# Designing a nanobody against a barstar domain protein

The target is a barstar (barnase inhibitor) domain-containing protein from Streptomycetaceae.

Target sequence: MTHSERDGELTVDLRGAAVGTLEDFWDAVAAPCALPGWFGRNLDAWADALNGGGVSAVVDGHTLVVHADRRGLFAGDRPEARALAAVFEEGRHRLVVHPEGG

Starting nanobody, numbered sequentially rather than by an antibody scheme: QVQLQESGGGLVQPGGSLRLSCAASGFTISDAHMSWVRQAPGEGREWVSSIRADGGRTFYAKSVKGRFTIARDNVKNTLYLLMDSLKSDDTAVYYCAKRVSDGGEPDISWGQGTQVTVSS

In silico complex, binder last:
């Protein structure tokens, strides 16, 4: 996985990464988003961080754009993936799930 | 000057209930995102619950969801944590936190904490 900062956006690219569970997702975003050790590692904590603020200066200072493949956690129609997407949809941050094409 | 003062902690038996209070001064509690965070002996801090300024939407850690309720009283300028079905794992110092997001560094103000001890 990779990440970059440019013009107020923080891009976290999970394409090609082994993200099969929400736990894998928290592991993948923790460093790029500078999540503190007390981060609660569930959907409520993520919503609190993204839409409530005051958890990470990096998240607060950027529009987060996460790119993922339609694989693993994001394969099919998994309830936890839908719930994760709903958190992004509530605010300014974006989750982009790319069609399986390669 | 933002001040947060927690109270209401104590010693309870497993299955018991407590209500924690956080009296706020120096700001209007309904204008802030507020959180409870706890720290058990020898452990790092663990987020417990938050309530948003706008709309009052609430959020809970997995370990407390369904047992704890975060609430605020805007007349008394006080944040609460209502704790039911307490377990020994809930033993910790509980901190109230004021959070502000303004697109820069997080501005977190912490209280001094109140001890909750659940004795088996």
């Amino acid at each position: 996985m990779t990440h970059s900062e440019r013009d107020g956006e923080l891009t976290v690219d999970l394409r090609g990464a082994a993200v099969g569970t929400l736990e894998d997702f928290w592991d993948a975003v923790a460093a790029p988003c500078a999540l503190p050790g007390w981060f609660g590692r569930n959907l409520d904590a993520w919503a609190d961080a993204l839409n409530g603020g005051g958890v990470s200066a990096v998240v607060d200072g950027h529009t987060l754009v996460v790119h993922a493949d339609r694989r693993g956690l994001f394969a099919g129609d998994r309830p936890e993936a839908r719930a994760l997407a709903a958190v992004f949809e509530e605010g300014r941050h974006r989750l982009v799930v790319h069609p399986e094409g390669g | 000057q933002v001040q947060l003062q927690e109270s209401g902690g104590g010693l309870v038996q497993p299955g018991g209930s407590l209500r924690l209070s956080c009296a706020a001064s120096g700001f209007t509690i309904s204008d802030a995102h507020m959180s409870w965070v706890r720290q058990a002996p020898g452990e790092g801090r663990e987020w417990v619950s938050s309530i948003r300024a706008d709309g009052g939407r609430t959020f809970y850690a997995k370990s407390v969801k369904g047992r704890f309720t975060i609430a605020r009283d805007n007349v008394k300028n006080t944040l609460y944590l209502l704790m039911d079905s307490l377990k020994s794992d809930d033993t910790a110092v509980y901190y109230c936190a004021k959070r502000v997001s303004d697109g820069g560094e997080p501005d977190i103000s912490w209280g001094q904490g109140t001890q909750v001890t659940v004795s088996s």

All structures and outcomes here are computed from models of the interface, and none is measured.

## The binder's three CDR loops

Step 1. What does p.Ser35Ile do in CDR1?

Prediction: The calculation disfavors it, so the starting design remains the baseline. A small hydroxyl side chain becomes a branched hydrophobic one, but neither design can be placed reliably on the target, so contacts cannot explain the result.

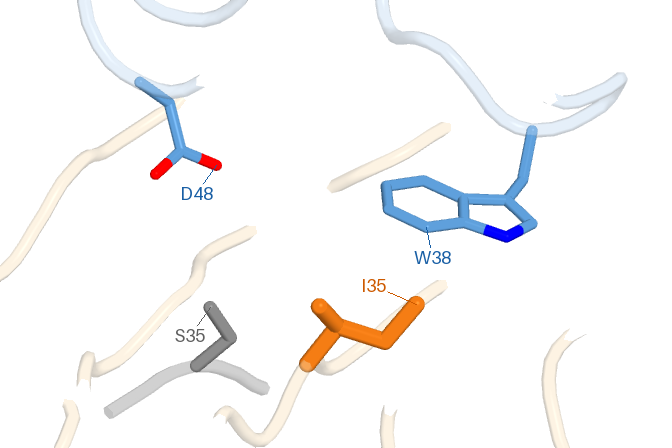
Replacement p.Ser35Ile, with the old side chain in gray, the new one in orange, and target Trp38 and Asp48 in blue. The close-ups each come from a single predicted structure, whose polar contacts are dashed; a bond that most other predictions lack is treated as absent in the text.

Step 2. How does p.Pro106Met fare in CDR3?

Prediction: Modelled binding is weaker, and proline stays. Methionine trades a rigid ring for a flexible hydrophobic chain without giving the binder a definite position.

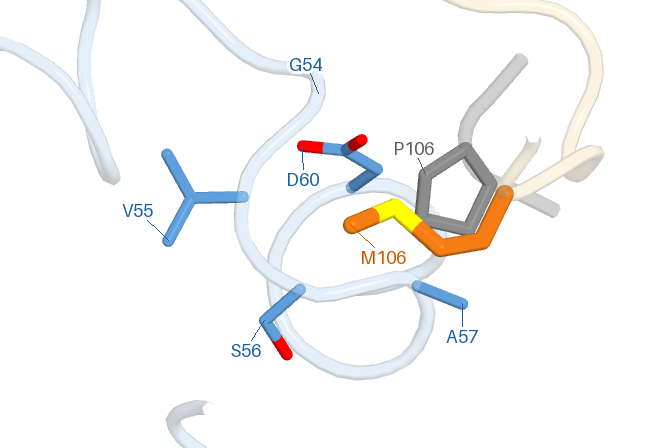
Replacement p.Pro106Met with target Gly54, Val55 and Ala57.

Step 3. What follows from p.Met34Thr + p.Ser101Tyr, in CDR1 and CDR3?

Prediction: By the model, this design is less likely to bind, and it is dropped. One site becomes more polar and the other aromatic, but their effects cannot be separated, and the interface remains uncertain.

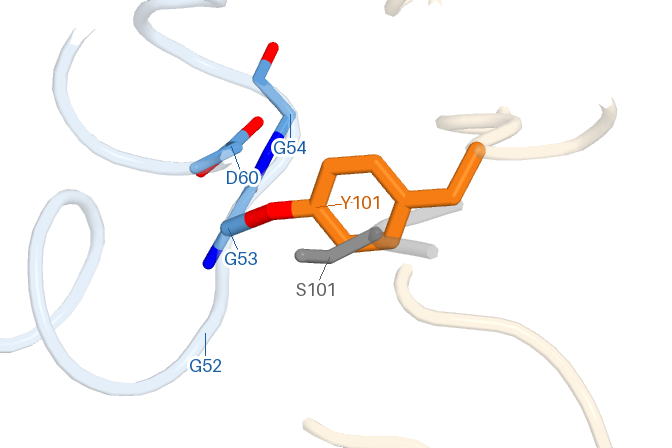
Replacement p.Ser101Tyr with target Gly52, Gly53, Gly54 and Asp60.

Step 4. What about p.Ala53Pro in CDR2?

Prediction: The computed effect is negative, so alanine stays. Proline restricts the backbone, though there are no dependable contacts to show whether that matters here.

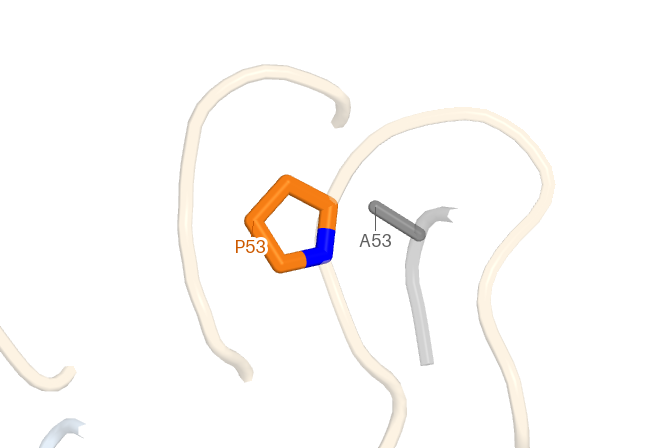
Replacement p.Ala53Pro, with no target residue close enough to draw.

Step 5. How does CDR3 respond to p.Gly103Leu + p.Gly104Val?

Prediction: Expected affinity decreases, and both glycines are kept. The pair adds hydrophobic bulk and limits loop flexibility, yet the binder's placement is still unresolved.

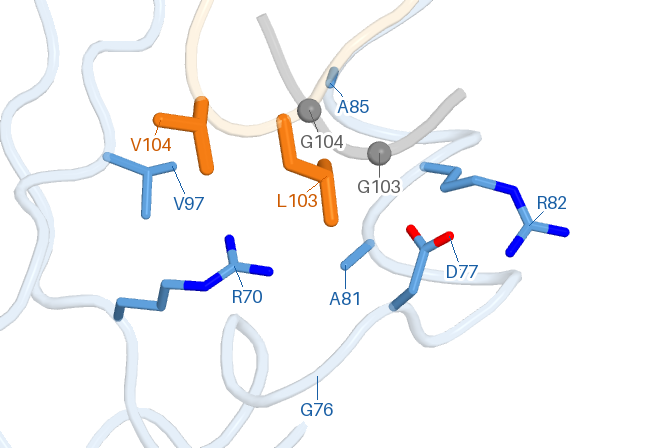
Replacements p.Gly103Leu + p.Gly104Val with target Asp77, Ala81 and Arg82, the old binder overlaid on the new pose.

Step 6. What happens with p.Ser50Tyr in CDR2?

Prediction: It is disfavored by the calculation and set aside. Tyrosine needs much more room than serine, but the model is too uncertain to establish crowding.

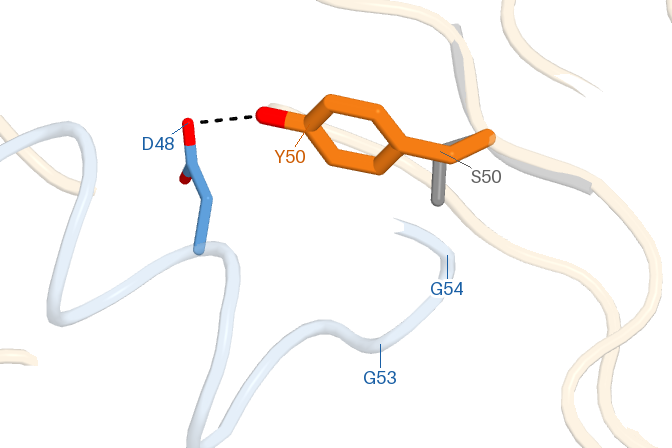
Replacement p.Ser50Tyr with target Asp48, Gly53 and Gly54, the old binder overlaid on the new pose.

Step 7. What does p.Arg99Val do in CDR3?

Prediction: Computed binding is weaker, so arginine stays. Valine removes a positive charge and shortens the side chain, with no trustworthy contacts to compare.

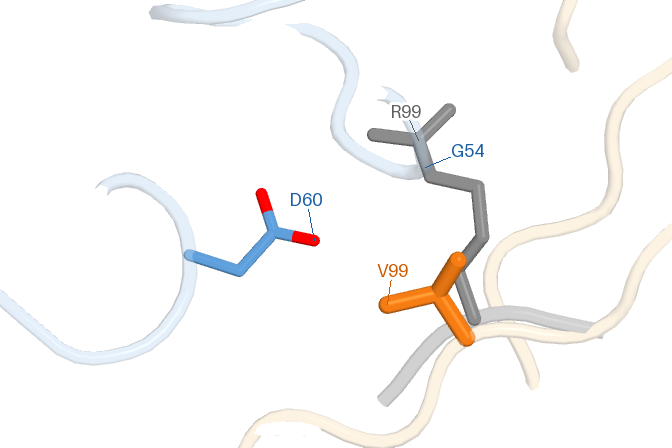
Replacement p.Arg99Val with target Gly54 and Asp60, the old binder overlaid on the new pose.

Step 8. And p.Arg99Thr at the same position?

Prediction: Modelled affinity decreases here too, and the baseline holds. Threonine is close to valine in size but polar, and it also leaves the interface undefined.

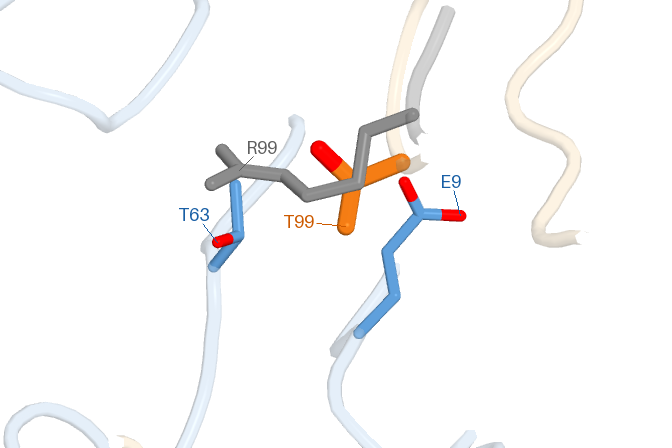
Replacement p.Arg99Thr with target Glu9 and Thr63, the old binder overlaid on the new pose.

Step 9. How does p.Gly103Asp + p.Pro106Lys fare?

Prediction: The pair has a negative predicted effect and is discarded. It adds opposite charges to CDR3, but no convincing arrangement on the target emerges.

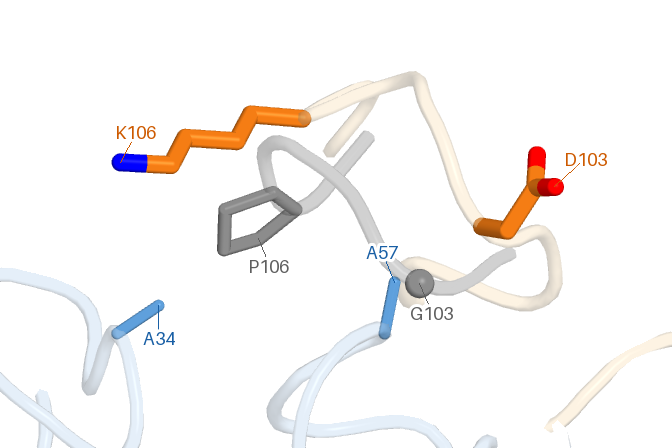
Replacements p.Gly103Asp + p.Pro106Lys with target Ala34 and Ala57, the old binder overlaid on the new pose.

## The target from Ala47 to Ala57

Step 10. What comes of p.Asp54Gly + p.Pro106Leu, in CDR2 and CDR3?

Prediction: The model finds this design more likely to bind, and it becomes the baseline. The binder now has a defined position, with its Leu106 resting against target Gly54, Val55 and Ala57, a small nonpolar patch that plausibly suits leucine. Binder Gly54 makes no consistent contact, though losing a negative charge could help against an acidic target.

Neither replacement can take the credit alone. Methionine at binder position 106 is disfavored in step 2, so hydrophobicity there does not seem sufficient.

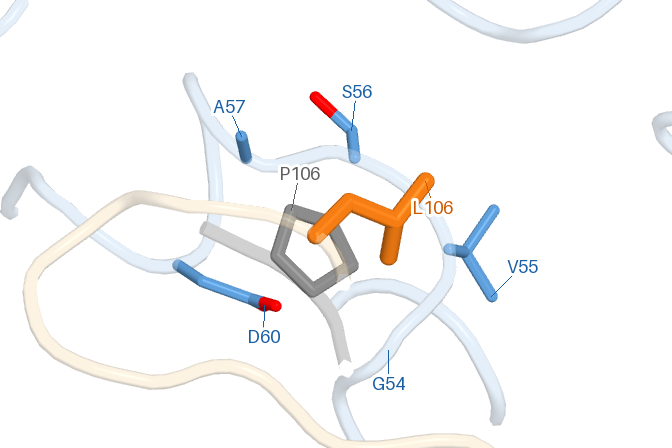
Replacement p.Pro106Leu with target Gly54, Val55 and Ala57.

Step 11. What does p.Arg52Phe do in CDR2?

Prediction: Computed affinity increases, and the replacement joins the baseline. Binder Arg52 only grazes target Ala47, Asn51 and Gly52, whereas Phe52 lies against target Asp48, Asn51 and Gly52. Glycine leaves the backbone exposed, and a flat ring probably covers this surface better than a flexible charged chain.

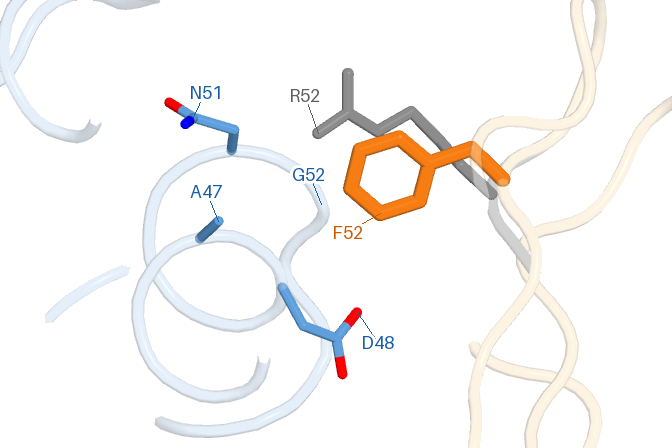
Replacement p.Arg52Phe with target Ala47, Asp48, Asn51 and Gly52.

Step 12. What about p.Thr58Ile + p.Arg99His, in CDR2 and CDR3?

Prediction: Modelled binding is far weaker, and the pair is rejected. In the baseline, binder Thr58 merely brushes target Asp44, while binder Arg99 forms a salt bridge with target Asp48 and a hydrogen bond to the backbone of target Gly53. The variant cannot be placed reliably. Histidine, shorter and mostly neutral, is a plausible cause, but this step does not isolate it.

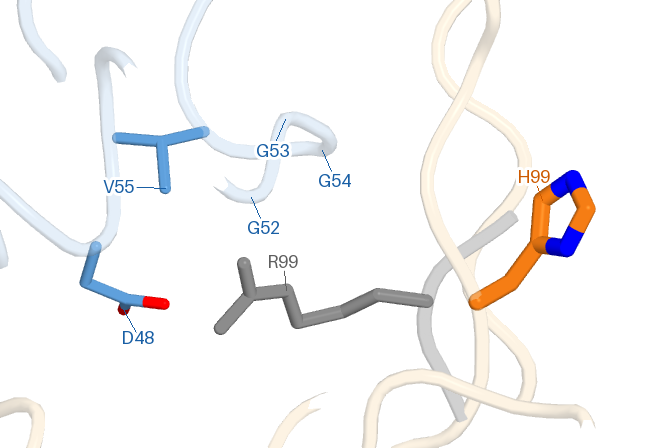
Replacement p.Arg99His with target Asp48 and Gly53, the variant overlaid on the earlier pose.

Step 13. How does p.Arg99Asn fare by itself?

Prediction: Expected affinity decreases sharply, so arginine stays. The binder again loses its defined position. Asparagine can form hydrogen bonds, but it lacks the charge and reach that arginine brings to target Asp48. Valine, threonine and histidine largely share those shortcomings, which suggests that this site needs a long, positive side chain.

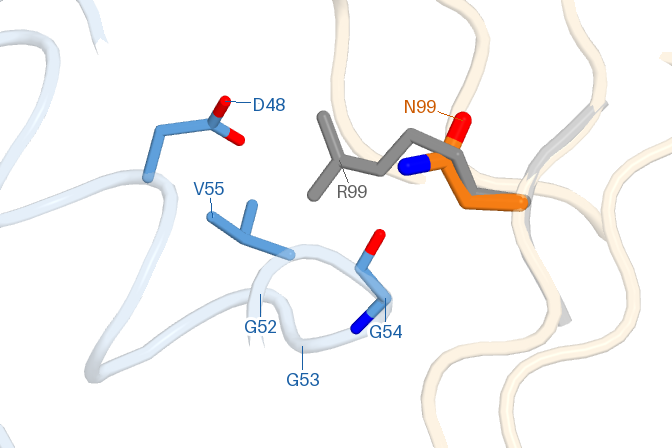
Replacement p.Arg99Asn with target Asp48 and Gly53, the variant overlaid on the earlier pose.

## Target Asp44, Asp48 and Glu90, and the CDR3 periphery

Step 14. What happens with p.Ser50Arg + p.Arg57Glu in CDR2?

Prediction: The calculation strongly disfavors the pair, and the baseline holds. Binder Ser50 hydrogen-bonds to target Asp48, and binder Arg57 forms a salt bridge with target Glu90, but the variant has no dependable interface. Arginine may be too bulky at position 50, as tyrosine may be, and glutamate could repel target Glu90. Either or both could be responsible.

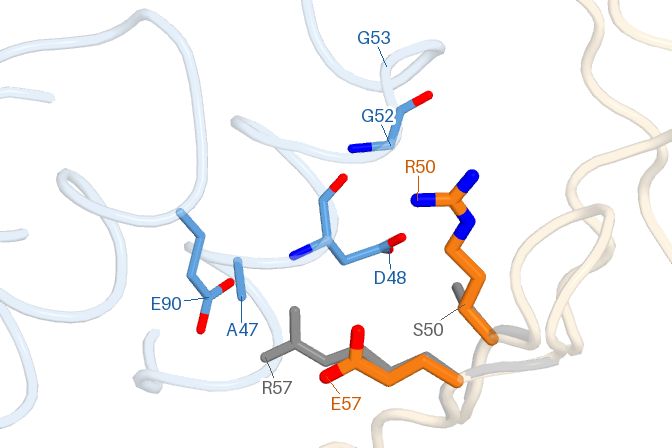
Replacements p.Ser50Arg + p.Arg57Glu with target Asp48 and Glu90, the variant overlaid on the earlier pose.

Step 15. What does p.Phe59Arg do in CDR2?

Prediction: Computed binding is weaker, so phenylalanine stays. Its ring sits against target Asp44, Ala47 and Asp48. Arginine keeps the first two contacts and adds a salt bridge to target Glu90, but it loses Asp48, and binder Trp47 parts from target Gly40. The new charge pair apparently does not repay the lost packing.

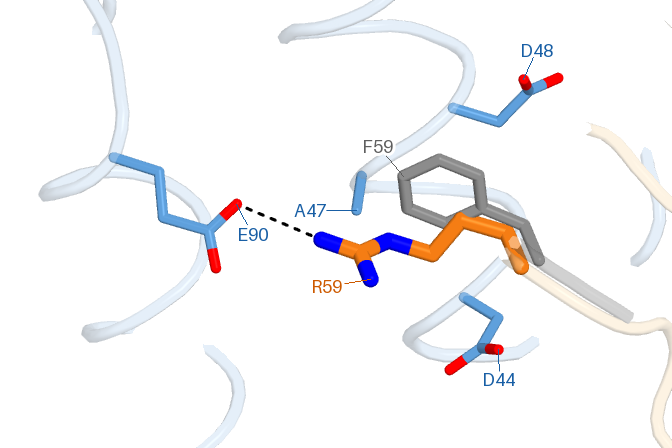
Replacement p.Phe59Arg with target Asp44, Ala47, Asp48 and Glu90.

Step 16. How does p.Glu105Gln fare in CDR3?

Prediction: The modelled effect is positive, and glutamine enters the baseline. Neither side chain touches the target consistently, so direct contacts do not explain the gain. Removing a negative charge at nearly constant size may ease longer-range repulsion from the acidic target.

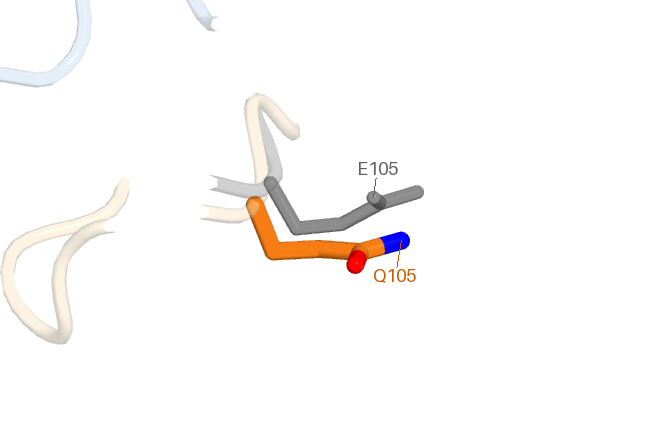
Replacement p.Glu105Gln, with no target residue close enough to draw.

Step 17. What follows from p.Phe59His?

Prediction: By the model, the variant is much less likely to bind, and it is dropped. Histidine keeps contact with target Asp44 but loses Ala47 and Asp48, and binder Trp47 again separates from target Gly40. Together with step 15, this suggests that a broad nonpolar ring suits the site and supports neighboring contacts.

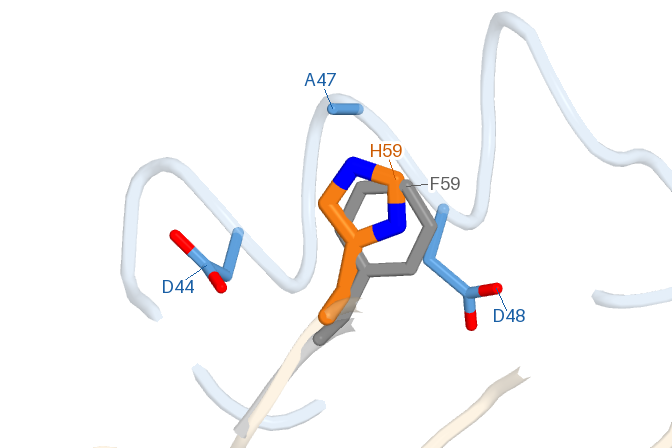
Replacement p.Phe59His with target Asp44, Ala47 and Asp48.

## The whole interface

The best design carries p.Arg52Phe + p.Asp54Gly + p.Glu105Gln + p.Pro106Leu. The calculation favors it far above the start, with moderate confidence in its interface.

Final sequence: QVQLQESGGGLVQPGGSLRLSCAASGFTISDAHMSWVRQAPGEGREWVSSIFAGGGRTFYAKSVKGRFTIARDNVKNTLYLLMDSLKSDDTAVYYCAKRVSDGGQLDISWGQGTQVTVSS

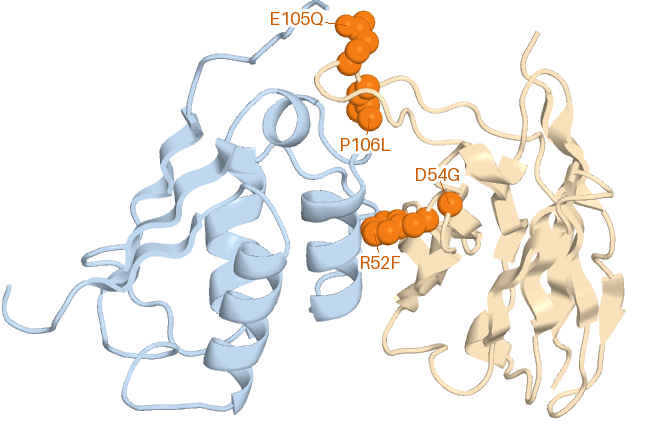
The final complex, with the target pale blue, the binder pale orange and the side chains that differ from the start as orange spheres.

The predictions favor a binder that gives the target's acidic residues well-placed partners. Target Asp48 takes a salt bridge from the long, positive binder Arg99 and a hydrogen bond from the small binder Ser50. Binder Arg57 pairs with target Glu90, and binder Lys65 with target Asp44.

Around these, the models favor nonpolar packing: the rings of binder Phe52 and Phe59 along the target helix from Asp44 to Gly52, and binder Leu106 on target Gly54, Val55 and Ala57. Other contacts, like that of Lys65, are untested by replacement. Binder Val37 and Trp47 meet target Trp38, binder His33 hydrogen-bonds to the backbone of target Gly52, and the backbone of binder Tyr60 hydrogen-bonds to target Asn42 and Asp44.

On the binder, the predictions argue against shortening Arg99, making Phe59 polar and, less certainly, enlarging Ser50. They prefer a neutral residue to an acid at position 105, and possibly at 54. Positive charge is not favored everywhere, however: even against this acidic target, phenylalanine is predicted to do better than arginine at binder positions 52 and 59.